# Designing a minibinder against a viral glycoside hydrolase

The target was a glycoside hydrolase, or possibly one domain of it, from an unclassified Ishigurovirus.

Target sequence: MNPLDFMTNVKIDHHYRVGFSVILENDYECESWRDFLDTFRCEMGSLESSHKVRFNEHTETINDFEIVAPTTNVSNLYMVCSMVDNFLKNQGYMVDWGLDK

Starting binder: GLGKNRGNFSPAEEAEYQRLSRLLVQQNKRYDDLEDKREALIAEGMALADPGSPAAIEVKERLNRVVGSMRRTQRLIQQIEAQLA

Structure prediction before any mutation:
């Protein structure tokens, strides 16, 4: 298998994935984020239950996560992502997010 | 951008310039760290005998997420550079 097969594959699947990156400007913000994670996870669990989305924090960094929804639920996905963006901003965290493949 | 008029900054403009400069340094470091993670995942995937196995699929998913994070980081870097220019 060559590296391009991992990177360039056109994926046909049943889910949309929105990646979030929390913008942490210094060590203090990194520590604050680590301290906030349990509260964040509780909020994400509530959104999973309420809106039929999946919160996935199994990523390579502590400040990246994704929200996943079936392709039949794409409008609800954008609503949830806006809610997550607003929640984090109200807690003092800036995020960048967008649809991943 | 801020860089065009740096000699005439108000205190608020100077503070913003310094904040963006520090953020740029951090985001470049983050990009480099993500690139290292990407390389490690490629190596992990290439070591797997069966590209269709659950393990290989998991590596591909992790790789896709890292690449997504790298794209967002690169976009933010470009935005910061444009503001500082």
């Amino acid at each position: 298998m060559n590296p391009l097969d991992f990177m360039t594959n056109v994926k046909i699947d049943h889910h949309y994935r929105v990646g979030f990156s929390v913008i942490l400007e210094n060590d203090y913000e990194c520590e604050s984020w680590r301290d906030f994670l349990d509260t964040f996870r509780c909020e994400m669990g509530s959104l999973e239950s309420s809106h039929k989305v999946r919160f996935n924090e199994h990523t390579e960094t502590i400040n990246d996560f994704e929200i996943v929804a079936p392709t039949t639920n794409v409008s609800n996905l954008y609503m949830v992502c806006s809610m997550v963006d607003n929640f984090l901003k109200n807690q003092g965290y800036m995020v960048d997010w967008g649809l991943d493949k | 951008g801020l860089g065009k008029n740096r000699g005439n900054f108000s205190p608020a403009e100077e503070a913003e310039y310094q904040r963006l400069s520090r953020l740029l340094v951090q985001q470049n470091k983050r990009y480099d760290d993500l690139e290292d993670k990407r390389e490690a995942l490629i190596a992990e995937g290439m070591a797997l005998a069966d590209p269709g196995s659950p393990a290989a699929i998991e590596v591909k998913e992790r790789l896709n997420r890292v690449v997504g994070s790298m794209r967002r980081t690169q976009r933010l870097i470009q935005q910061i550079e444009a503001q500082l220019a």

All structures and effects on binding were computed rather than measured.

## The helical faces near target E25 and E60

The first mutant combined L23K and A56K in the binder. L23, in helix 1, had packed against target E25, while A56, in helix 2, had only grazed target F6. The predicted call was much worse, and the starting sequence remained the working design. The mutant could not be placed reliably on the target, so neither lysine could be singled out.

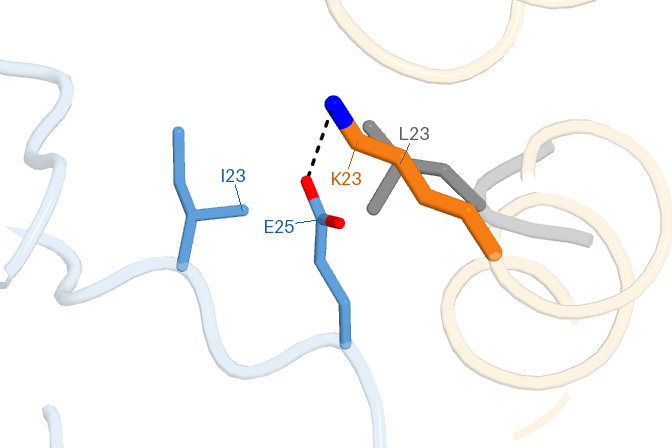
L23K beside target I23 and E25, with the old side chain in gray, the new one in orange and target residues in blue. Only one of the repeated predictions is pictured each time, with dashes for its possible hydrogen bonds; the description keeps to bonds found in a majority of the models.

The next mutant carried K37R and R65E. In helix 1, K37 had touched target E60 and T61 and hydrogen-bonded to the E60 backbone. In helix 2, R65 had formed a salt bridge with target E66 and a hydrogen bond to the target H58 backbone, close to the like charge of target R17. Relative to the working design, the pair greatly weakened the predicted association. No dependable pose emerged. K37R preserved its charge, so the likelier culprit was R65E, which would set one carboxylate against another.

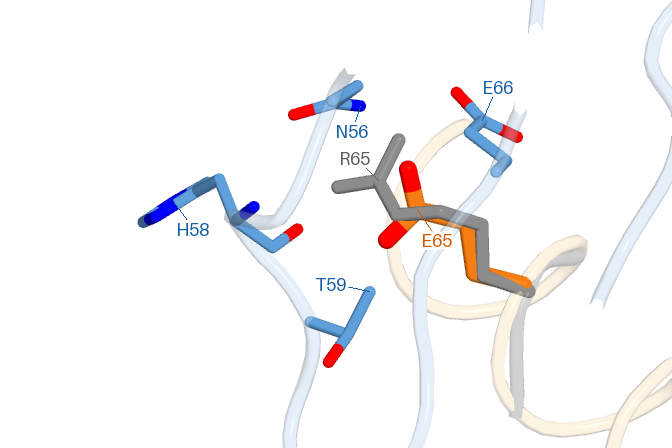
R65E, overlaid on the earlier pose, with target N56, H58, T59 and E66.

E61R and L63R both changed helix 2, where E61 had brushed target R17 and L63 had brushed target F6 and M7. This mutant's affinity probably rose above that of the working design, and it became the new working design. R61 formed a salt bridge with target D13, despite lying near target R17, while R63 found no steady partner. The pose also shifted: binder R62 gained a hydrogen bond to target T59, and R65 packed on target H58 instead of bonding to its backbone. Added positive charge plausibly suited this acidic target, although the two contributions could not be separated.

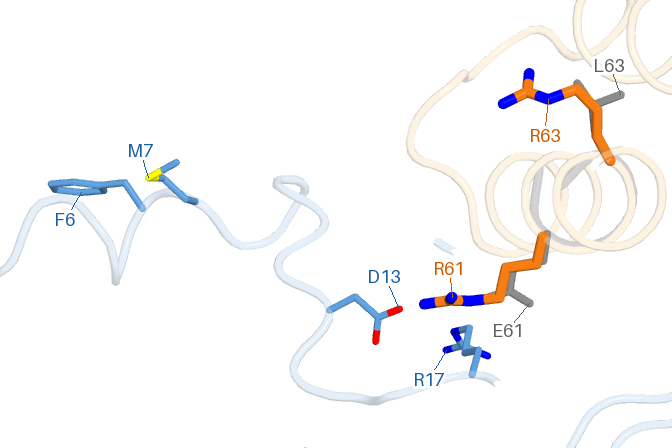
E61R and L63R with target F6, M7, D13 and R17.

## The target's strands and neighboring loops

Q26Y was paired with R72M. Q26, in helix 1, had packed on target E25 and hydrogen-bonded to the target L24 backbone. R72, in helix 2, had lain against target G19, D96 and W97, with a hydrogen bond to target S21 and a salt bridge to target D100. For the complex, this was predicted to be a strongly affinity-reducing change. The model settled on no clear arrangement. Methionine could not supply arginine's polar bonds, though the bulky tyrosine may also have interfered.

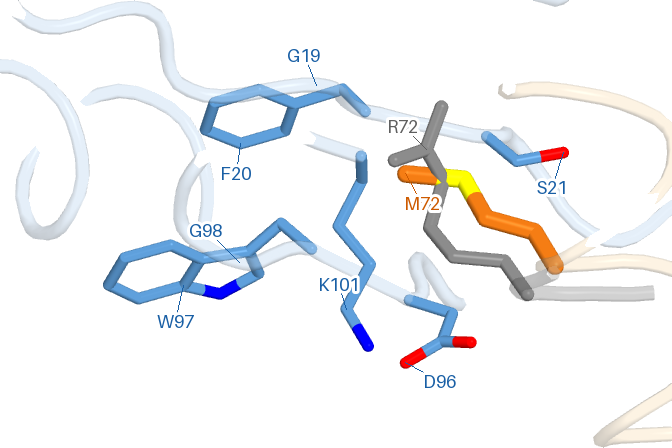
R72M with target G19, F20, S21, D96, W97, G98 and K101.

L23T and L41P altered helix 1 leucines that had packed on target E25 and E60, respectively. The probable result on this target was severe impairment. T23 kept its packing and added a hydrogen bond to E25, but P41 made no lasting contact, and binder R62 lost its bond to target T59. Proline lacks the backbone NH that a helix needs, making it the more plausible cause.

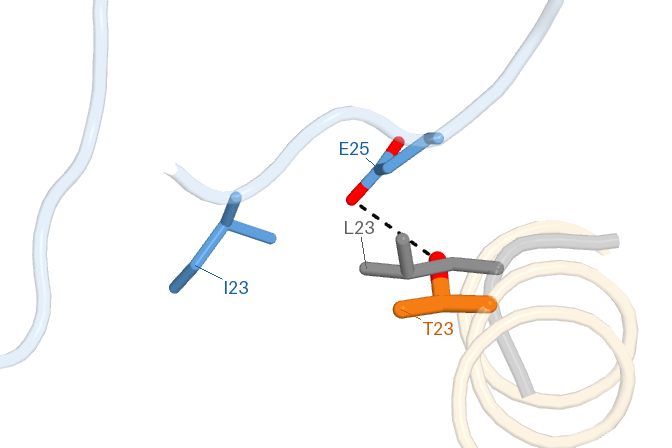
L23T with target I23 and E25.

R19Y and R30Q replaced helix 1 arginines. R19 had formed a salt bridge with target E25, and R30 had bridged to target D64 while hydrogen-bonding to target S21 and N63. Predicted binding after these mutations was sharply reduced. The binder's position became uncertain, perhaps because neither neutral replacement could maintain a salt bridge.

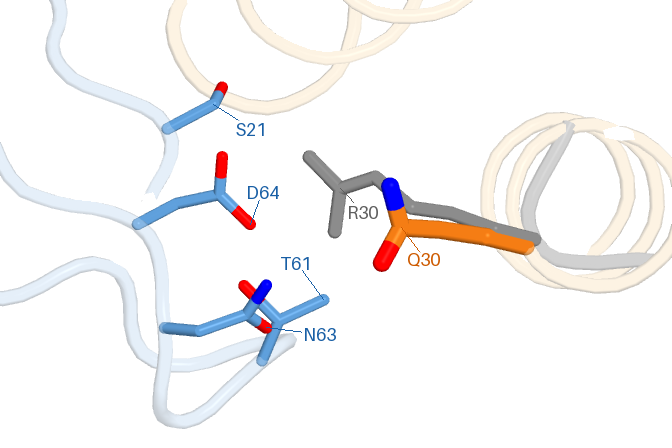
R30Q, overlaid on the earlier pose, with target S21, T61, N63 and D64.

R30V and L41V put valine in place of the arginine that bonded to target S21, N63 and D64 and the leucine that rested on target E60. The computed call was far worse, and no trustworthy complex was obtained. Valine is short, nonpolar and a relatively poor helix former, so both contacts and helix stability may have suffered.

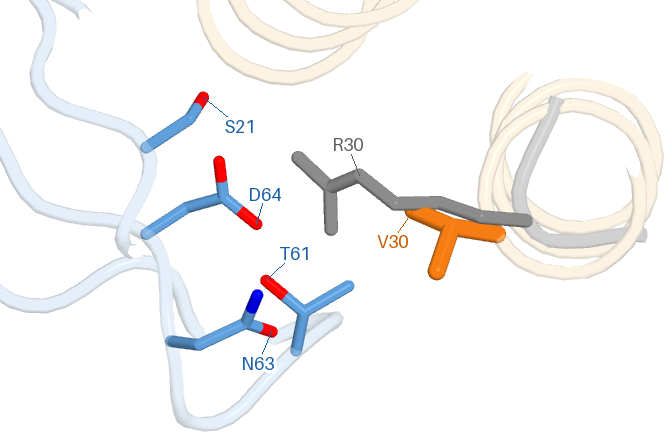
R30V, overlaid on the earlier pose, with target S21, T61, N63 and D64.

G68R and R72H came together in helix 2. G68 had scarcely reached target D100, whereas R72 had spanned target G19, S21, D96, W97 and D100. Compared with the working design, the mutations greatly weakened the modelled association. No reliable pose was found. Histidine is shorter than arginine and usually neutral, and a new arginine one turn away apparently did not compensate, or itself crowded the site.

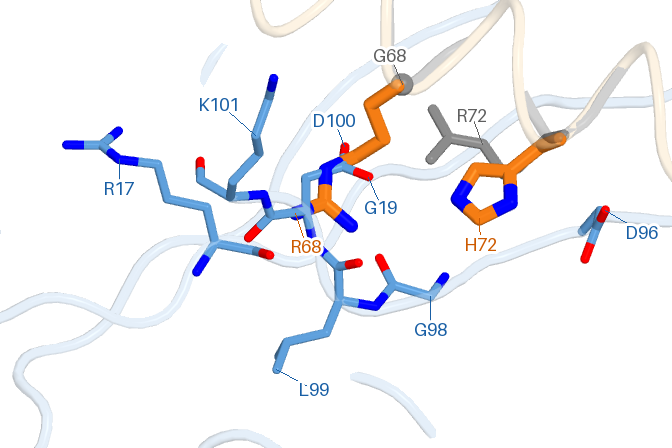
G68R and R72H, overlaid on the earlier pose, with target R17, G19, D96 and G98 through K101.

## The target's N-terminal region and the interface rim

V59L and K60F changed adjacent helix 2 residues, neither of which had a steady target contact in the working design. The mutant's affinity probably exceeded that of the working design, and both mutations were carried forward alongside E61R and L63R. F60 packed against target L4, M7 and I12, while L59 remained out of steady contact. Covering this hydrophobic patch with an aromatic ring was the likely benefit, although an indirect contribution from L59 could not be excluded.

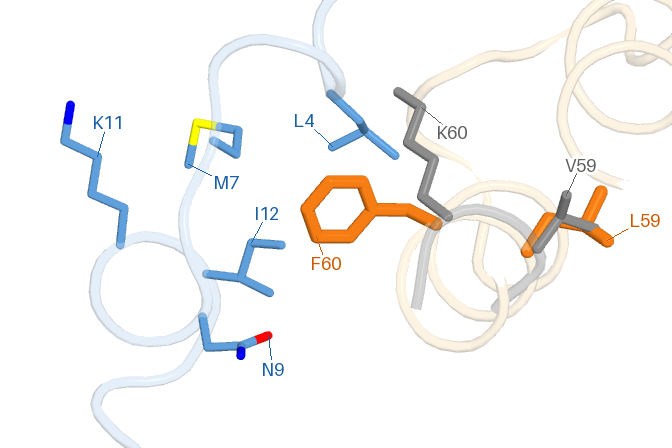
K60F and V59L with target L4, M7, N9, K11 and I12.

K37R was next combined with N64Q. K37 had packed on target E60, and N64, in helix 2, had skimmed target N9, D100 and K101. In the modelled complex, the change was roughly affinity-neutral, and it was not kept. R37 added a salt bridge to E60, and Q64 still made only glancing contact. An extra ion pair thus did not guarantee a gain. The tolerance of R37 here also pointed toward R65E as the earlier problem.

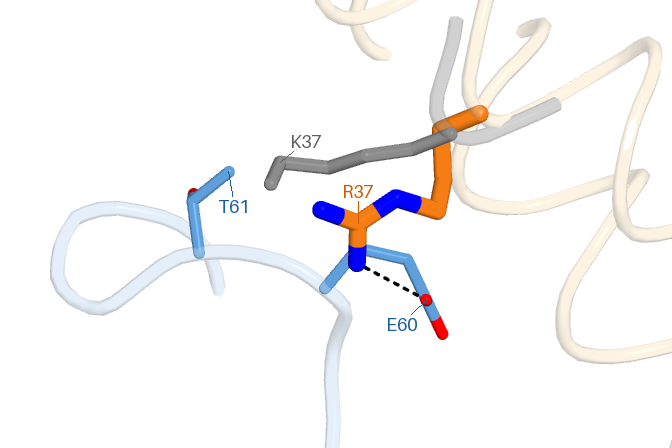
K37R with target E60 and T61.

L23V and Q26N shortened side chains that had packed on target E25, with Q26 also hydrogen-bonding to its backbone. On the target, this was a probable wash, and the working design stood. V23 retained the packing, N26 retained the hydrogen bond, and binder R72 gained packing on target S21. Smaller residues of similar chemistry seemed sufficient at this edge.

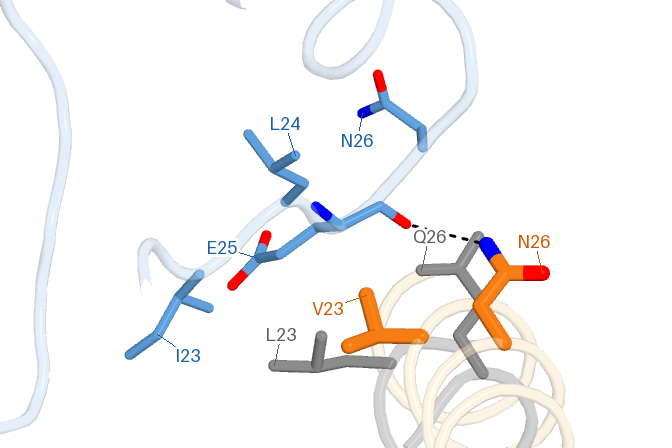
L23V and Q26N with target I23, L24, E25 and N26.

I57M and R62T lay in helix 2. I57 had lightly touched target L4 and I12, while R62 had packed on target E60 and formed a salt bridge with it. Predicted binding afterward was greatly reduced. T62 kept the packing but lost the bridge, M57 had no steady contact, and binder F60 lost target L4 and I12. Either the missing charge or the disturbed hydrophobic patch could have been responsible.

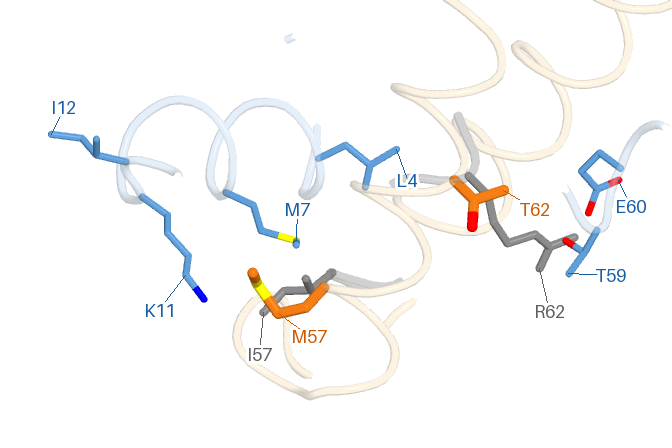
R62T and I57M with target L4, M7, K11, I12, T59 and E60.

P51V and R75Y replaced a loop proline that had packed on target P3 and a helix 2 arginine that had paired with target D96. The predicted call was worse. Neither new residue held a contact, and binder F60 again lost target L4 and I12, though K37 gained packing on target T61. Besides the lost salt bridge, a more flexible loop may have positioned F60 less well.

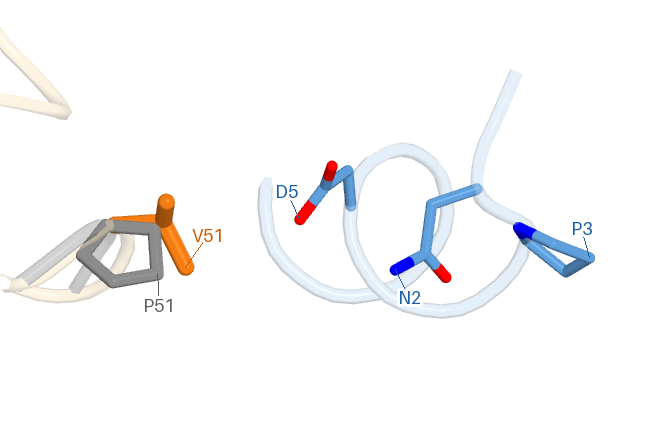
P51V with target N2, P3 and D5.

## The surface around target S21, D64 and E66

K37Y was joined by R72K. K37 had rested on target E60. R72 had packed on target G19, F20, D96 and W97 and bonded to the target's G19 backbone, S21 and D100. Relative to the working design, the mutant's predicted association was much weaker, with no well-defined pose. Lysine kept the charge but lacked the flat guanidinium group that donates hydrogen bonds in several directions. That may have mattered, although Y37 could have shared the blame.

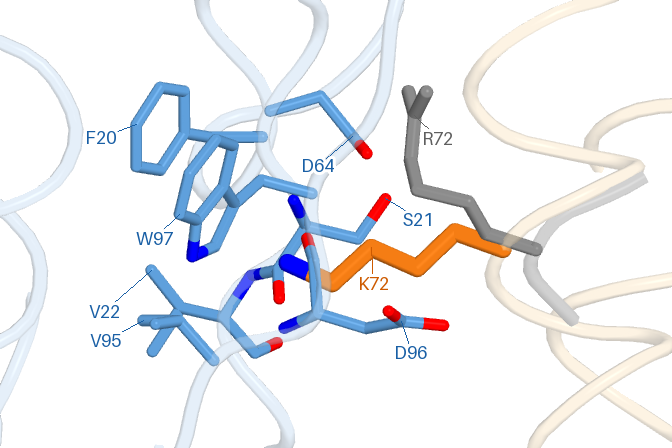
R72K, overlaid on the earlier pose, with target F20, S21, V22, D64, V95, D96 and W97.

R30M and G45T changed the arginine bonded to target S21, N63 and D64 and a helix 1 glycine with no steady target contact. Affinity probably sank far below that of the working design. The mutant could not be positioned with confidence. Methionine offered length without charge or hydrogen-bond donors, suggesting that reach alone was insufficient, though the threonine's effect was unresolved.

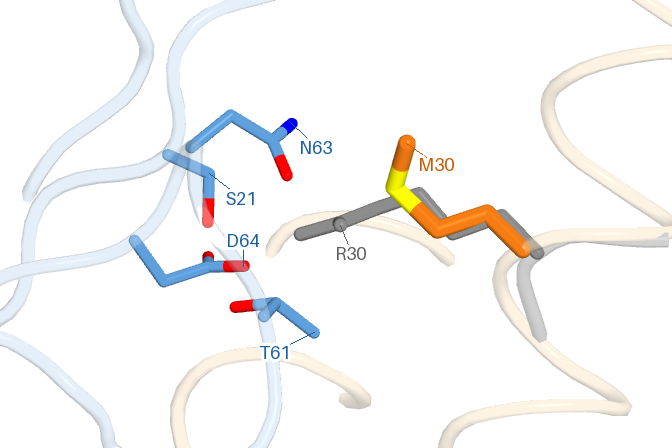
R30M, overlaid on the earlier pose, with target S21, T61, N63 and D64.

F60M and R65L replaced the ring on target L4, M7 and I12 and the arginine that packed on target H58 and paired with target E66. The change was computed to be strongly affinity-reducing. M60 held no steady contact, and L65 preserved the packing without the salt bridge. Binder R61 also lost its bridge to target D13, and R72 its bond to the target G19 backbone. Hydrophobic character alone apparently could not stand in for the original pair.

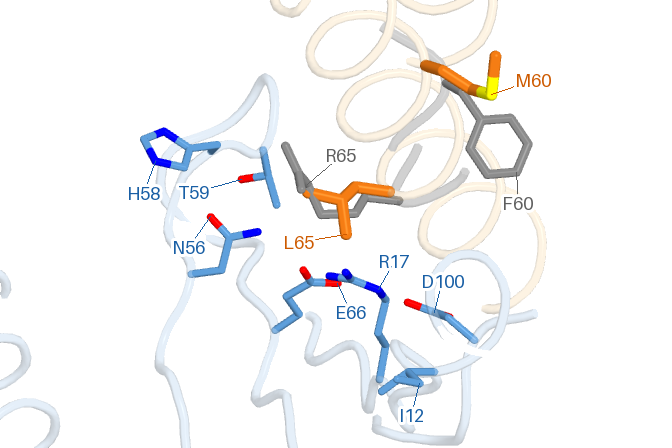
R65L and F60M with target I12, R17, N56, H58, T59, E66 and D100.

R30L and R65S removed the arginines paired with target D64 and E66, one from each helix. The probable effect on binding was major impairment, and no convincing pose remained. Losing both salt bridges was the likely reason, consistent with the other replacements at these positions.

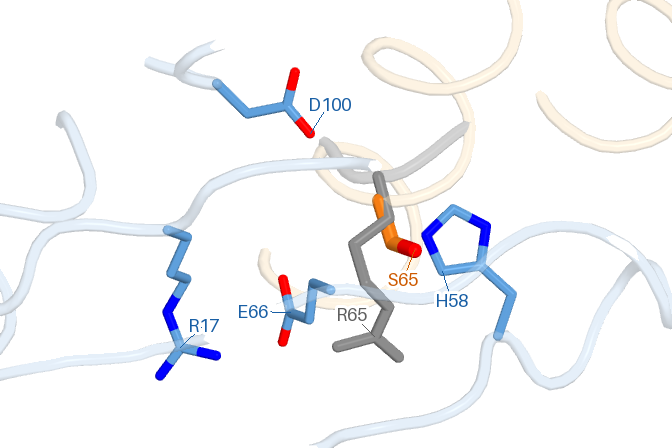
R65S, overlaid on the earlier pose, with target R17, H58, E66 and D100.

## What the predictions favor

The best design carried V59L, K60F, E61R and L63R and was predicted to bind far better than the starting sequence. Its interface was modelled with confidence, and in that model R63 also formed a salt bridge with target D5.

Final binder: GLGKNRGNFSPAEEAEYQRLSRLLVQQNKRYDDLEDKREALIAEGMALADPGSPAAIELFRRRNRVVGSMRRTQRLIQQIEAQLA

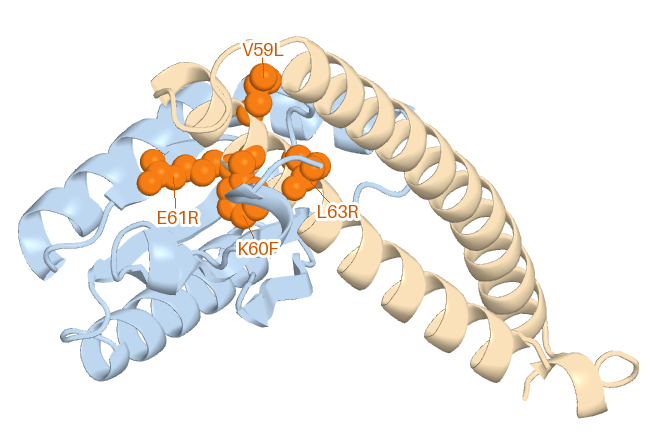
The final complex, with the target in pale blue, the binder in pale orange and the side chains that differ from the start as orange spheres.

The predictions favored arginine at binder positions 30, 65 and 72: R30 for target S21, N63 and D64, R65 for target H58 and E66, and R72 for the surface formed by target G19, F20, S21, D96, W97 and D100. Every mutant lacking one of these fared far worse, although each also carried a second mutation. Binder R19, R61, R62 and R75 extended the charge pairing to target E25, D13, E60 and D96.

The favored nonpolar feature was phenylalanine at position 60, covering target L4, M7 and I12, with P51 resting on target P3. There was some latitude at the rim, where V23 with N26, or R37 with Q64, made little predicted difference. The predictions argued against neutralizing or reversing the central arginines, assuming that lysine could replace R72, putting proline within helix 1, or disturbing the packing around F60.